Substitutions in an antibody against an archaeal ubiquitin-like protein

The target is a ubiquitin-like domain-containing protein from Archaea, and the sequence used here may be just one domain of it. The antibody Fv sits on a helix and a neighbouring strand, where hydrophobic side chains and small glycines are bordered by glutamates.

Target sequence: MPFRVKVRNAESGSTVDMELEQENTVEEIIEGAAGYWEKDAGAYVIRRGKKLLRGQQTVSEAGIQNNDELELIPDPEGGFSGPPY

Starting antibody: VH: EVQLVQSGAEVKKPGSSVKVSCKASGGVFRKSSLSWVRQAPGQGLEWMGVIVALFYLINYAQKFQGRVTITADESTSTAYMELSSLRSEDTAVYYCARNKDFTSQRLYWGQGTLVTVSS VL: NFMLTQPHSVSESPGKTVTISCTRSSGSITDGPVQWYQQRPGSAPTTVIYENSKRPSGVPDRFSGSIDSSSNSASLTISGLKTEDEADYYCQSKDGISGEVVFGGGTKLTVL

Structure prediction before any mutation:
């Protein structure tokens, strides 16, 4: 079975399923989700529960598991004029 | 610049399936959104679904859920749309449309593929 | 689910200015970027405006797009009308909840 997660766009509530491999990186997940929702990937991070994930760490290193629900949220550390919502 | 070349016109019988291809050049195929849009004679544009080959992100319009299958082959930079259980009202021109990559929402359109469903 | 409502047709003389409206039925027009497409008879659509107001390379600057949140609408404005602008025009936005792409019903522009 492919390794799958659900990613939620925190700004809209929309979700999309992703087929992942352990070697994929969090940066790639952000790029894919942000691209799908027509957002600038550089403005976003992934939230898993209470933990913010970004950068080159892999799915395995980040502890992302099959059937996890992840959130694409505006990066709270962005140079702030505020998130789009 | 993105170019999209679609497969040729098809004539199909009711109850059958059709698979239309869309070969892309230019841009970043894996990191782009490719949609299928149809237009019945004399009618407006109707979105059918989208695929992002990166992580195989797919979303189908609710109207077509269960009848449409969109796939992509990165090695040939080609997307496919298959519509099953064809009826006469599925007669339309089918377009693929794609941005160059995630940095732009400008769409480039294929030339269209006429699918005629008749008995 | 929302609808994008456009006038069925508009007409104007060469050299004049026309504005085509695109009104969103529920939620805010600002919830997603609006694109505009031109379709001449027998041809595939082409993009004339994307991301509310941006023009692709090769589209004349007499084409402009705008958003008006108070009327919950987008507008395509074509100034200096030419006979070659005679076409169907579609607006498009995306439903942020369902992820579905929504097209307006289309507007036939006649240049008299």
């Amino acid at each position: 079975m492919p390794f799958r997660v659900k990613v939620r766009n925190a700004e809209s509530g929309s979700t999309v399923d992703m087929e992942l491999e352990q070697e994929n990186t969090v940066e790639e997940i952000i790029e894919g989700a942000a691209g799908y929702w027509e957002k600038d990937a550089g403005a976003y991070v992934i939230r898993r529960g209470k933990k913010l994930l970004r950068g080159q760490q892999t799915v395995s290193e980040a502890g992302i598991q099959n059937n996890d629900e992840l959130e694409l949220i505006p990066d709270p550390e962005g140079g702030f004029s505020g998130p789009p919502y | 610049e993105v170019q999209l070349v679609q497969s040729g016109a098809e004539v199909k019988k009711p109850g059958s399936s059709v698979k239309v291809s869309c070969k892309a050049s230019g841009g970043v195929f894996r990191k782009s959104s490719l949609s299928w849009v149809r237009q019945a004679p004399g009618q407006g544009l109707e979105w059918m679904g989208v695929i992002v080959a990166l992580f195989y992100l797919i979303n189908y319009a609710q109207k077509f859920q269960g009848r449409v299958t969109i796939t992509a082959d990165e090695s040939t930079s080609t997307a496919y749309m298959e519509l099953s259980s064809l009826r006469s009202e599925d007669t339309a021109v089918y377009y693929c449309a794609r941005n160059k990559d995630f940095t732009s929402q400008r769409l480039y359109w294929g030339q269209g593929t006429l699918v005629t469903v008749s008995s | 689910n929302f609808m994008l409502t456009q006038p069925h047709s508009v007409s104007e003389s060469p050299g004049k200015t026309v504005t085509i409206s695109c009104t969103r039925s529920s939620g805010s027009i600002t919830d997603g970027p609006v694109q505009w497409y031109q379709q001449r008879p027998g041809s595939a659509p082409t993009t004339v405006i994307y991301e509310n107001s941006k023009r692709p390379s090769g589209v004349p600057d007499r084409f402009s797009g705008s958003i008006d949140s108070s009327s919950n609408s987008a507008s395509l404005t074509i100034s200096g009308l030419k006979t070659e602008d005679e076409a169907d025009y579609y607006c498009q936005s995306k439903d942020g909840i369902s992820g579905e792409v929504v097209f307006g019903g289309g507007t036939k522009l006649t240049v008299l």

Every structure and effect on binding described here is a computed prediction rather than a measurement. Antibody residues are labelled heavy or light and numbered sequentially along each chain.

At the start, CDR-H2 supplies much of the interface. Heavy Phe55 and Leu57 lie between strand and helix, and heavy Asn59 hydrogen-bonds to target Tyr36. Heavy Lys31 forms a salt bridge with target Glu31, while CDR-L3 reaches target Ser12, Ser14 and Tyr36. Each step makes one substitution in the parent, the best design so far.

Step 1, heavy Ser33Phe in CDR-H1, is predicted to stabilize the complex. The serine has no steady contact, whereas the phenylalanine rests against target Gly35 and Tyr36. Glycine leaves the helix surface open, which probably suits a flat ring. Nearby, heavy Lys31 switches its salt bridge from target Glu31 to Glu28, which heavy Leu54 now also touches. Heavy Phe55 loses contact with target Asn24, and heavy Phe102 with target Gly35. This variant becomes the parent.

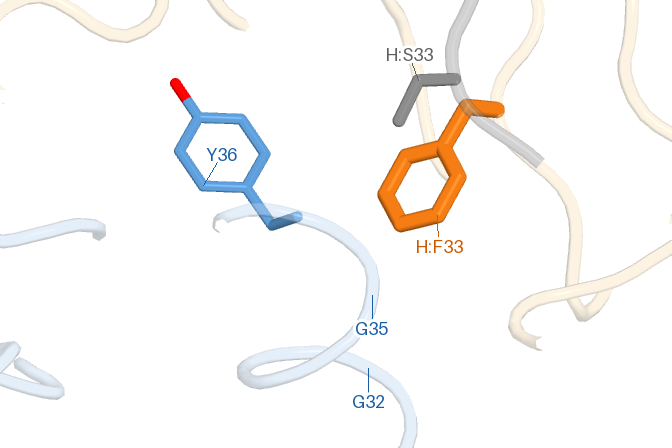
Heavy Ser33Phe beside target Gly32, Gly35 and Tyr36, with the old side chain gray, the new one orange and target residues blue. The close-ups each come from a single predicted structure, whose polar contacts are dashed; the text follows the consensus of the predictions, so the two can differ.

Step 2, heavy Phe55Tyr in CDR-H2, is expected to hurt badly. The phenylalanine nestles among target Met18, Leu20, Glu28 and Ile29, and its backbone hydrogen-bonds to that of target Glu19. The variant cannot be placed reliably. A plausible reason is that this largely nonpolar pocket has no room for an added hydroxyl. The parent is kept.

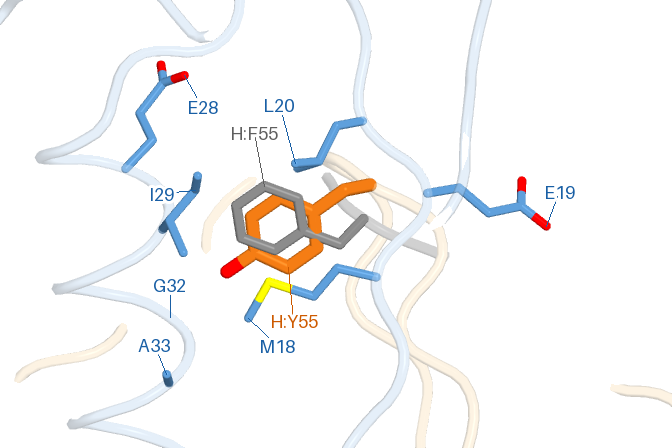
Heavy Phe55Tyr with target Met18, Glu19, Leu20, Glu28 and Ile29.

In step 3, heavy Phe33Tyr is predicted to destabilize the complex. The parent's ring covers target Gly35 and Tyr36, but the tyrosine's position is uncertain. Its hydroxyl may have to shed water without finding a partner against the helix. Phenylalanine stays.

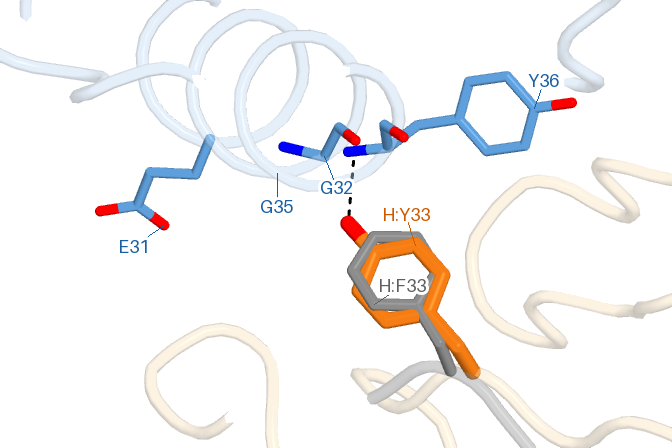
Heavy Phe33Tyr with target Glu31, Gly32, Gly35 and Tyr36.

Step 4 makes heavy Phe102Tyr in CDR-H3, which is predicted to destabilize the complex strongly. In the parent, this ring lies on target Glu31 and Gly32. No dependable arrangement emerges for the variant, so one can only infer that the fit against the helix is particular to phenylalanine. The substitution is dropped.

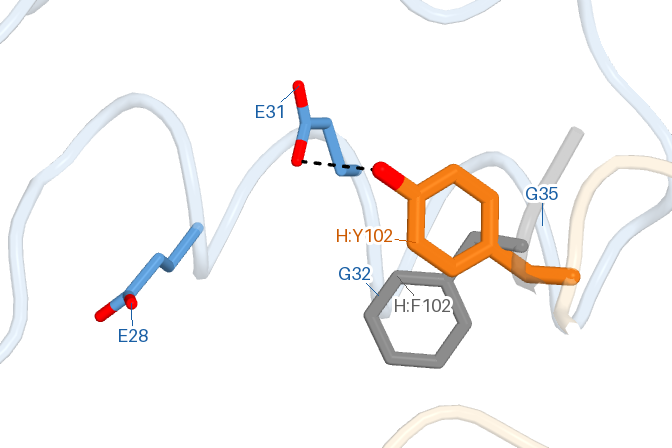
Heavy Phe102Tyr with target Glu28, Glu31, Gly32 and Gly35.

Step 5, heavy Leu57Asn in CDR-H2, is expected to hurt greatly. Leucine touches target Val16 and Tyr36, while the asparagine's contacts cannot be assigned. The two side chains are similar in size, so the likely cost is putting a polar amide against a hydrophobic surface. Leucine is retained.

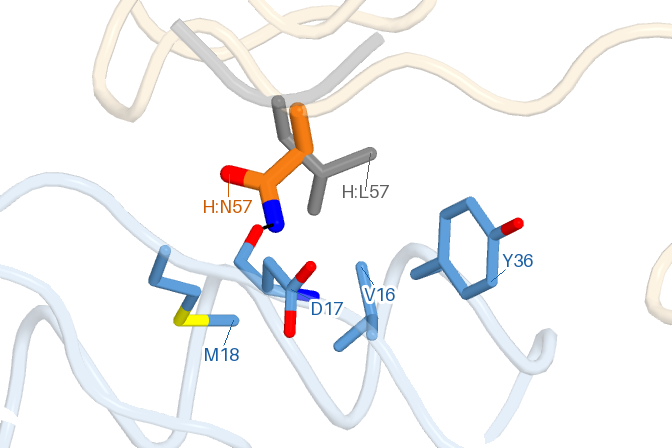
Heavy Leu57Asn with target Val16, Asp17, Met18 and Tyr36.

In step 6, heavy Phe55Trp is predicted to destabilize the complex severely. The phenylalanine's seat among target Met18, Leu20, Glu28 and Ile29 gives way to an uncertain placement. Together with the tyrosine result, this suggests a pocket that cannot take a larger aromatic group. The parent stands.

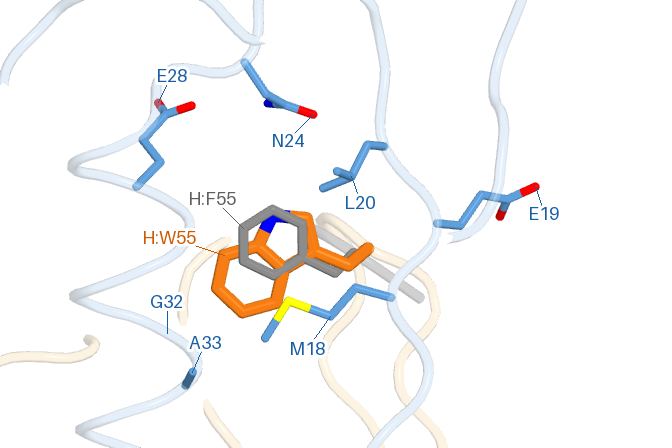
Heavy Phe55Trp with target Met18, Glu19, Leu20, Asn24 and Glu28.

Step 7, heavy Phe102Arg, is expected to hurt considerably and is set aside. A positive charge might seem suited to target Glu31, but the ring's contact with that residue and Gly32 has no clear replacement in the model. A glutamate also offers nonpolar carbons to lean on, and that packing may matter more here than its charge.

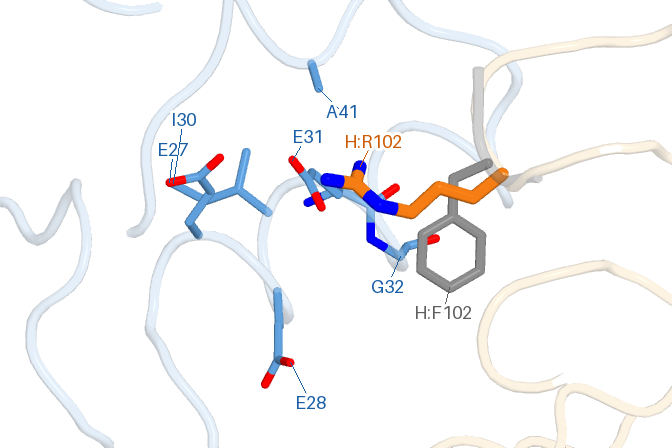
Heavy Phe102Arg, overlaid on the parent's pose, with target Glu27, Glu28, Glu31 and Gly32.

Step 8, heavy Tyr56Leu in CDR-H2, is predicted to leave stability about unchanged. Both side chains lie against target Glu19, so this contact appears to need neither the ring nor the hydroxyl. With no clear gain, the parent keeps tyrosine.

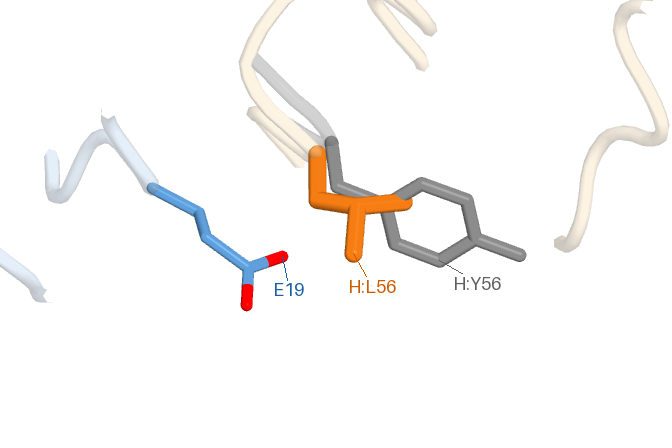
Heavy Tyr56Leu with target Glu19.

In step 9, heavy Leu54Lys in CDR-H2 is predicted to destabilize the complex sharply. Leucine leans on target Glu28, whereas the lysine variant has no trustworthy pose. That glutamate already pairs with heavy Lys31, so a second lysine may sacrifice packing while crowding like charges together. Leucine stays.

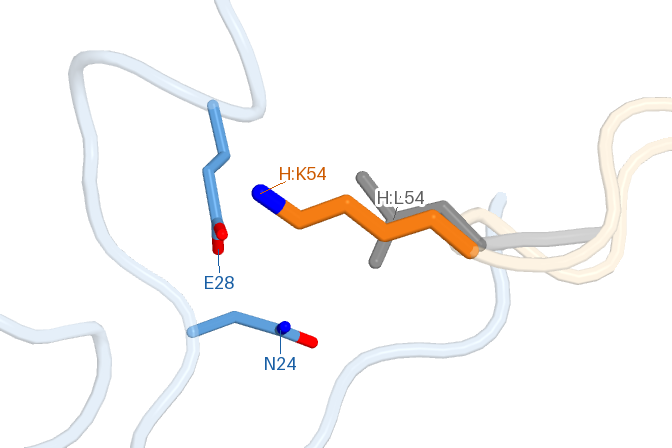
Heavy Leu54Lys, overlaid on the parent's pose, with target Asn24 and Glu28.

Step 10, heavy Phe102Met, is expected to hurt badly and is not kept. Methionine remains hydrophobic, yet it cannot be placed with confidence where the ring meets target Glu31 and Gly32. Hydrophobicity alone seems insufficient, perhaps because a flexible chain cannot reproduce a rigid, flat face.

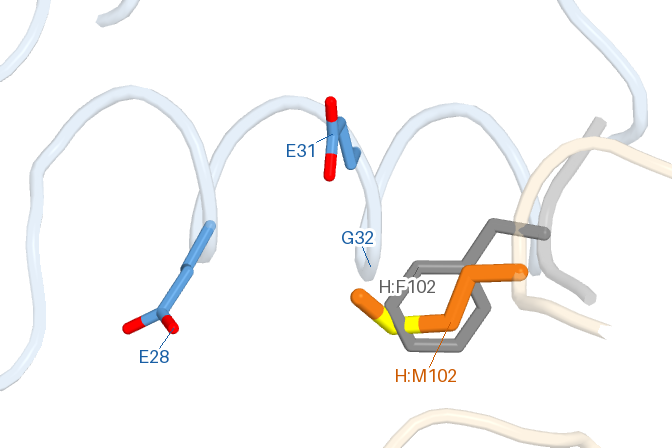
Heavy Phe102Met with target Glu28, Glu31 and Gly32.

Step 11, light Gly96Tyr in CDR-L3, is predicted to destabilize the complex strongly. Glycine only grazes target Ser12, Ser14 and Trp37, and the variant's arrangement is unresolved. The long, rigid tyrosine side chain may not fit the space available. The parent is unchanged.

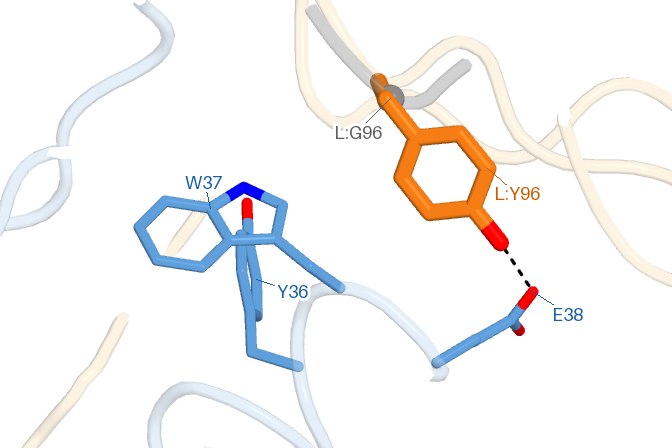
Light Gly96Tyr with target Tyr36, Trp37 and Glu38.

In step 12, heavy Phe102Asn is expected to hurt greatly. The model gives no reliable contacts for it, and a small polar amide would presumably cover target Glu31 and Gly32 poorly. Like tyrosine, arginine and methionine, it lacks the combination of a flat ring and a wholly nonpolar side chain. Phenylalanine remains.

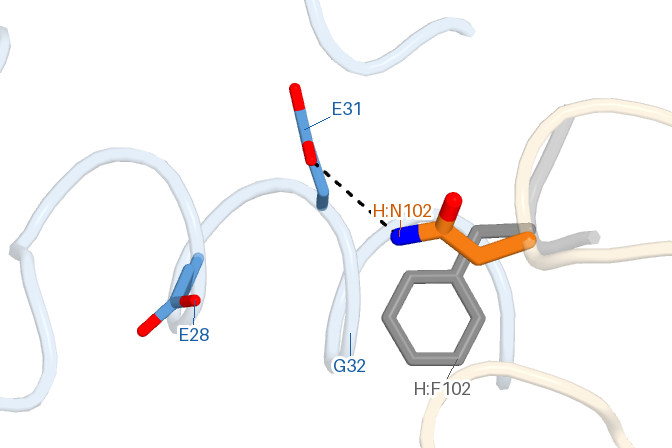
Heavy Phe102Asn with target Glu28, Glu31 and Gly32.

Step 13, light Pro33Tyr in CDR-L1, is predicted to stabilize the complex greatly. Proline already touches target Glu38, and tyrosine keeps that contact while adding a backbone hydrogen bond to it. Heavy Gln105 also gains a hydrogen bond to the backbone of target Gly35. Proline has no backbone NH and restricts a loop's shape, so the benefit could come from removing it as well as from adding the ring. The variant becomes the parent.

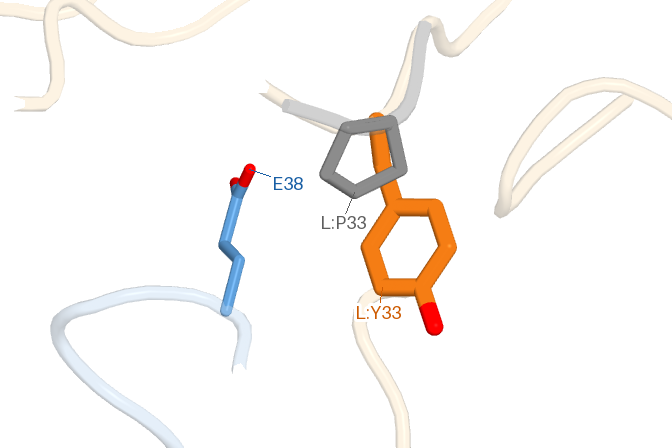
Light Pro33Tyr with target Glu38.

In step 14, light Gly96Leu is expected to help. Where glycine makes only glancing contact, leucine fits against target Trp37 and Glu38 and forms backbone hydrogen bonds to target Ser14 and Trp37, although light Lys94 loses contact with target Glu38. A compact, branched side chain probably fills this space better than tyrosine, with the caveat that tyrosine is tested in an earlier parent. Leucine is carried forward.

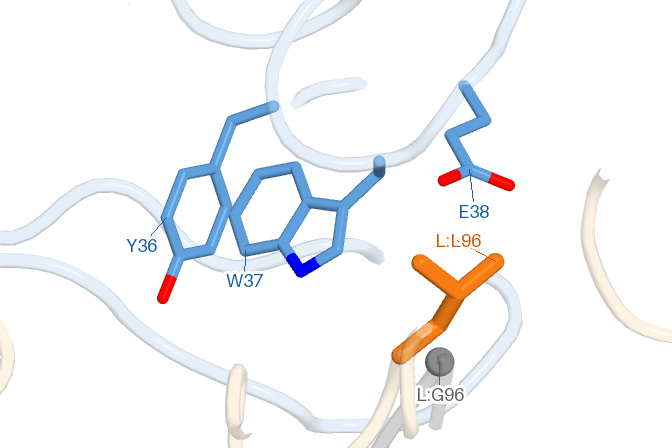
Light Gly96Leu with target Tyr36, Trp37 and Glu38.

Step 15, light Leu96Lys, is predicted to destabilize the complex. The leucine's packing and hydrogen bonds disappear, and lysine merely brushes target Ser12, Ser14 and Trp37. Light Lys94 regains contact with target Glu38 and light Ile97 touches target Ser12, but these apparently do not compensate. A flexible, charged chain seems a poorer partner for the tryptophan, and leucine stays.

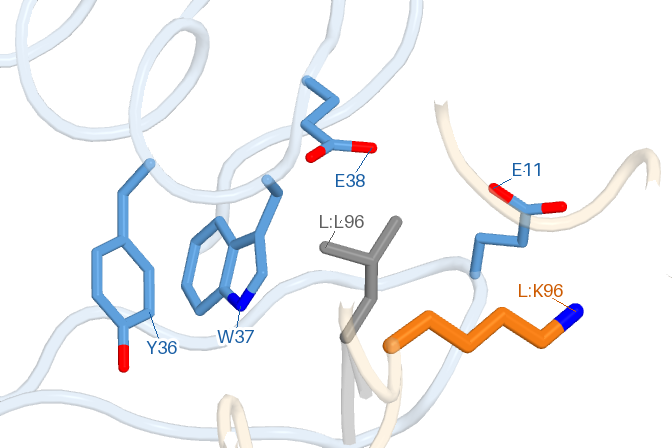
Light Leu96Lys with target Glu11, Tyr36, Trp37 and Glu38.

The best design overall combines heavy Ser33Phe, light Pro33Tyr and light Gly96Leu. Its interface is modelled with confidence, and it is predicted to form a far more stable complex than the starting antibody.

Final antibody: VH: EVQLVQSGAEVKKPGSSVKVSCKASGGVFRKSFLSWVRQAPGQGLEWMGVIVALFYLINYAQKFQGRVTITADESTSTAYMELSSLRSEDTAVYYCARNKDFTSQRLYWGQGTLVTVSS VL: NFMLTQPHSVSESPGKTVTISCTRSSGSITDGYVQWYQQRPGSAPTTVIYENSKRPSGVPDRFSGSIDSSSNSASLTISGLKTEDEADYYCQSKDLISGEVVFGGGTKLTVL

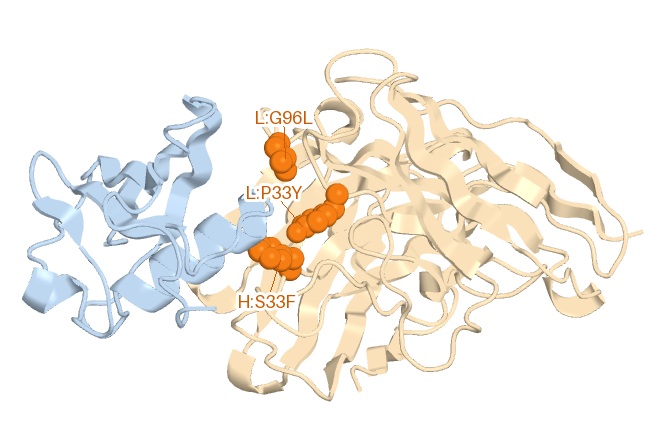
The whole final complex, with the target pale blue, the antibody pale orange and side chains that differ from the start as orange spheres.

Against this target, the predictions favor plain phenylalanine rings along the helix: heavy Phe33 over target Gly35 and Tyr36, heavy Phe102 over target Glu31 and Gly32, and heavy Phe55 in the pocket by target Met18, Leu20 and Ile29. They favor nonpolar packing from heavy Leu54 and Leu57, while heavy position 56 accepts tyrosine or leucine. Near target Trp37 and Glu38, they favor tyrosine over proline at light position 33 and a medium-sized hydrophobic side chain at light position 96, each combining packing with backbone hydrogen bonding.

The predictions disfavor adding a hydroxyl to any of those three phenylalanines, enlarging heavy Phe55, giving up the ring of heavy Phe102, making heavy Leu57 polar, or placing tyrosine at light position 96. Although the site is rich in glutamates, they also disfavor trading a packed hydrophobic residue for lysine or arginine wherever that is tried.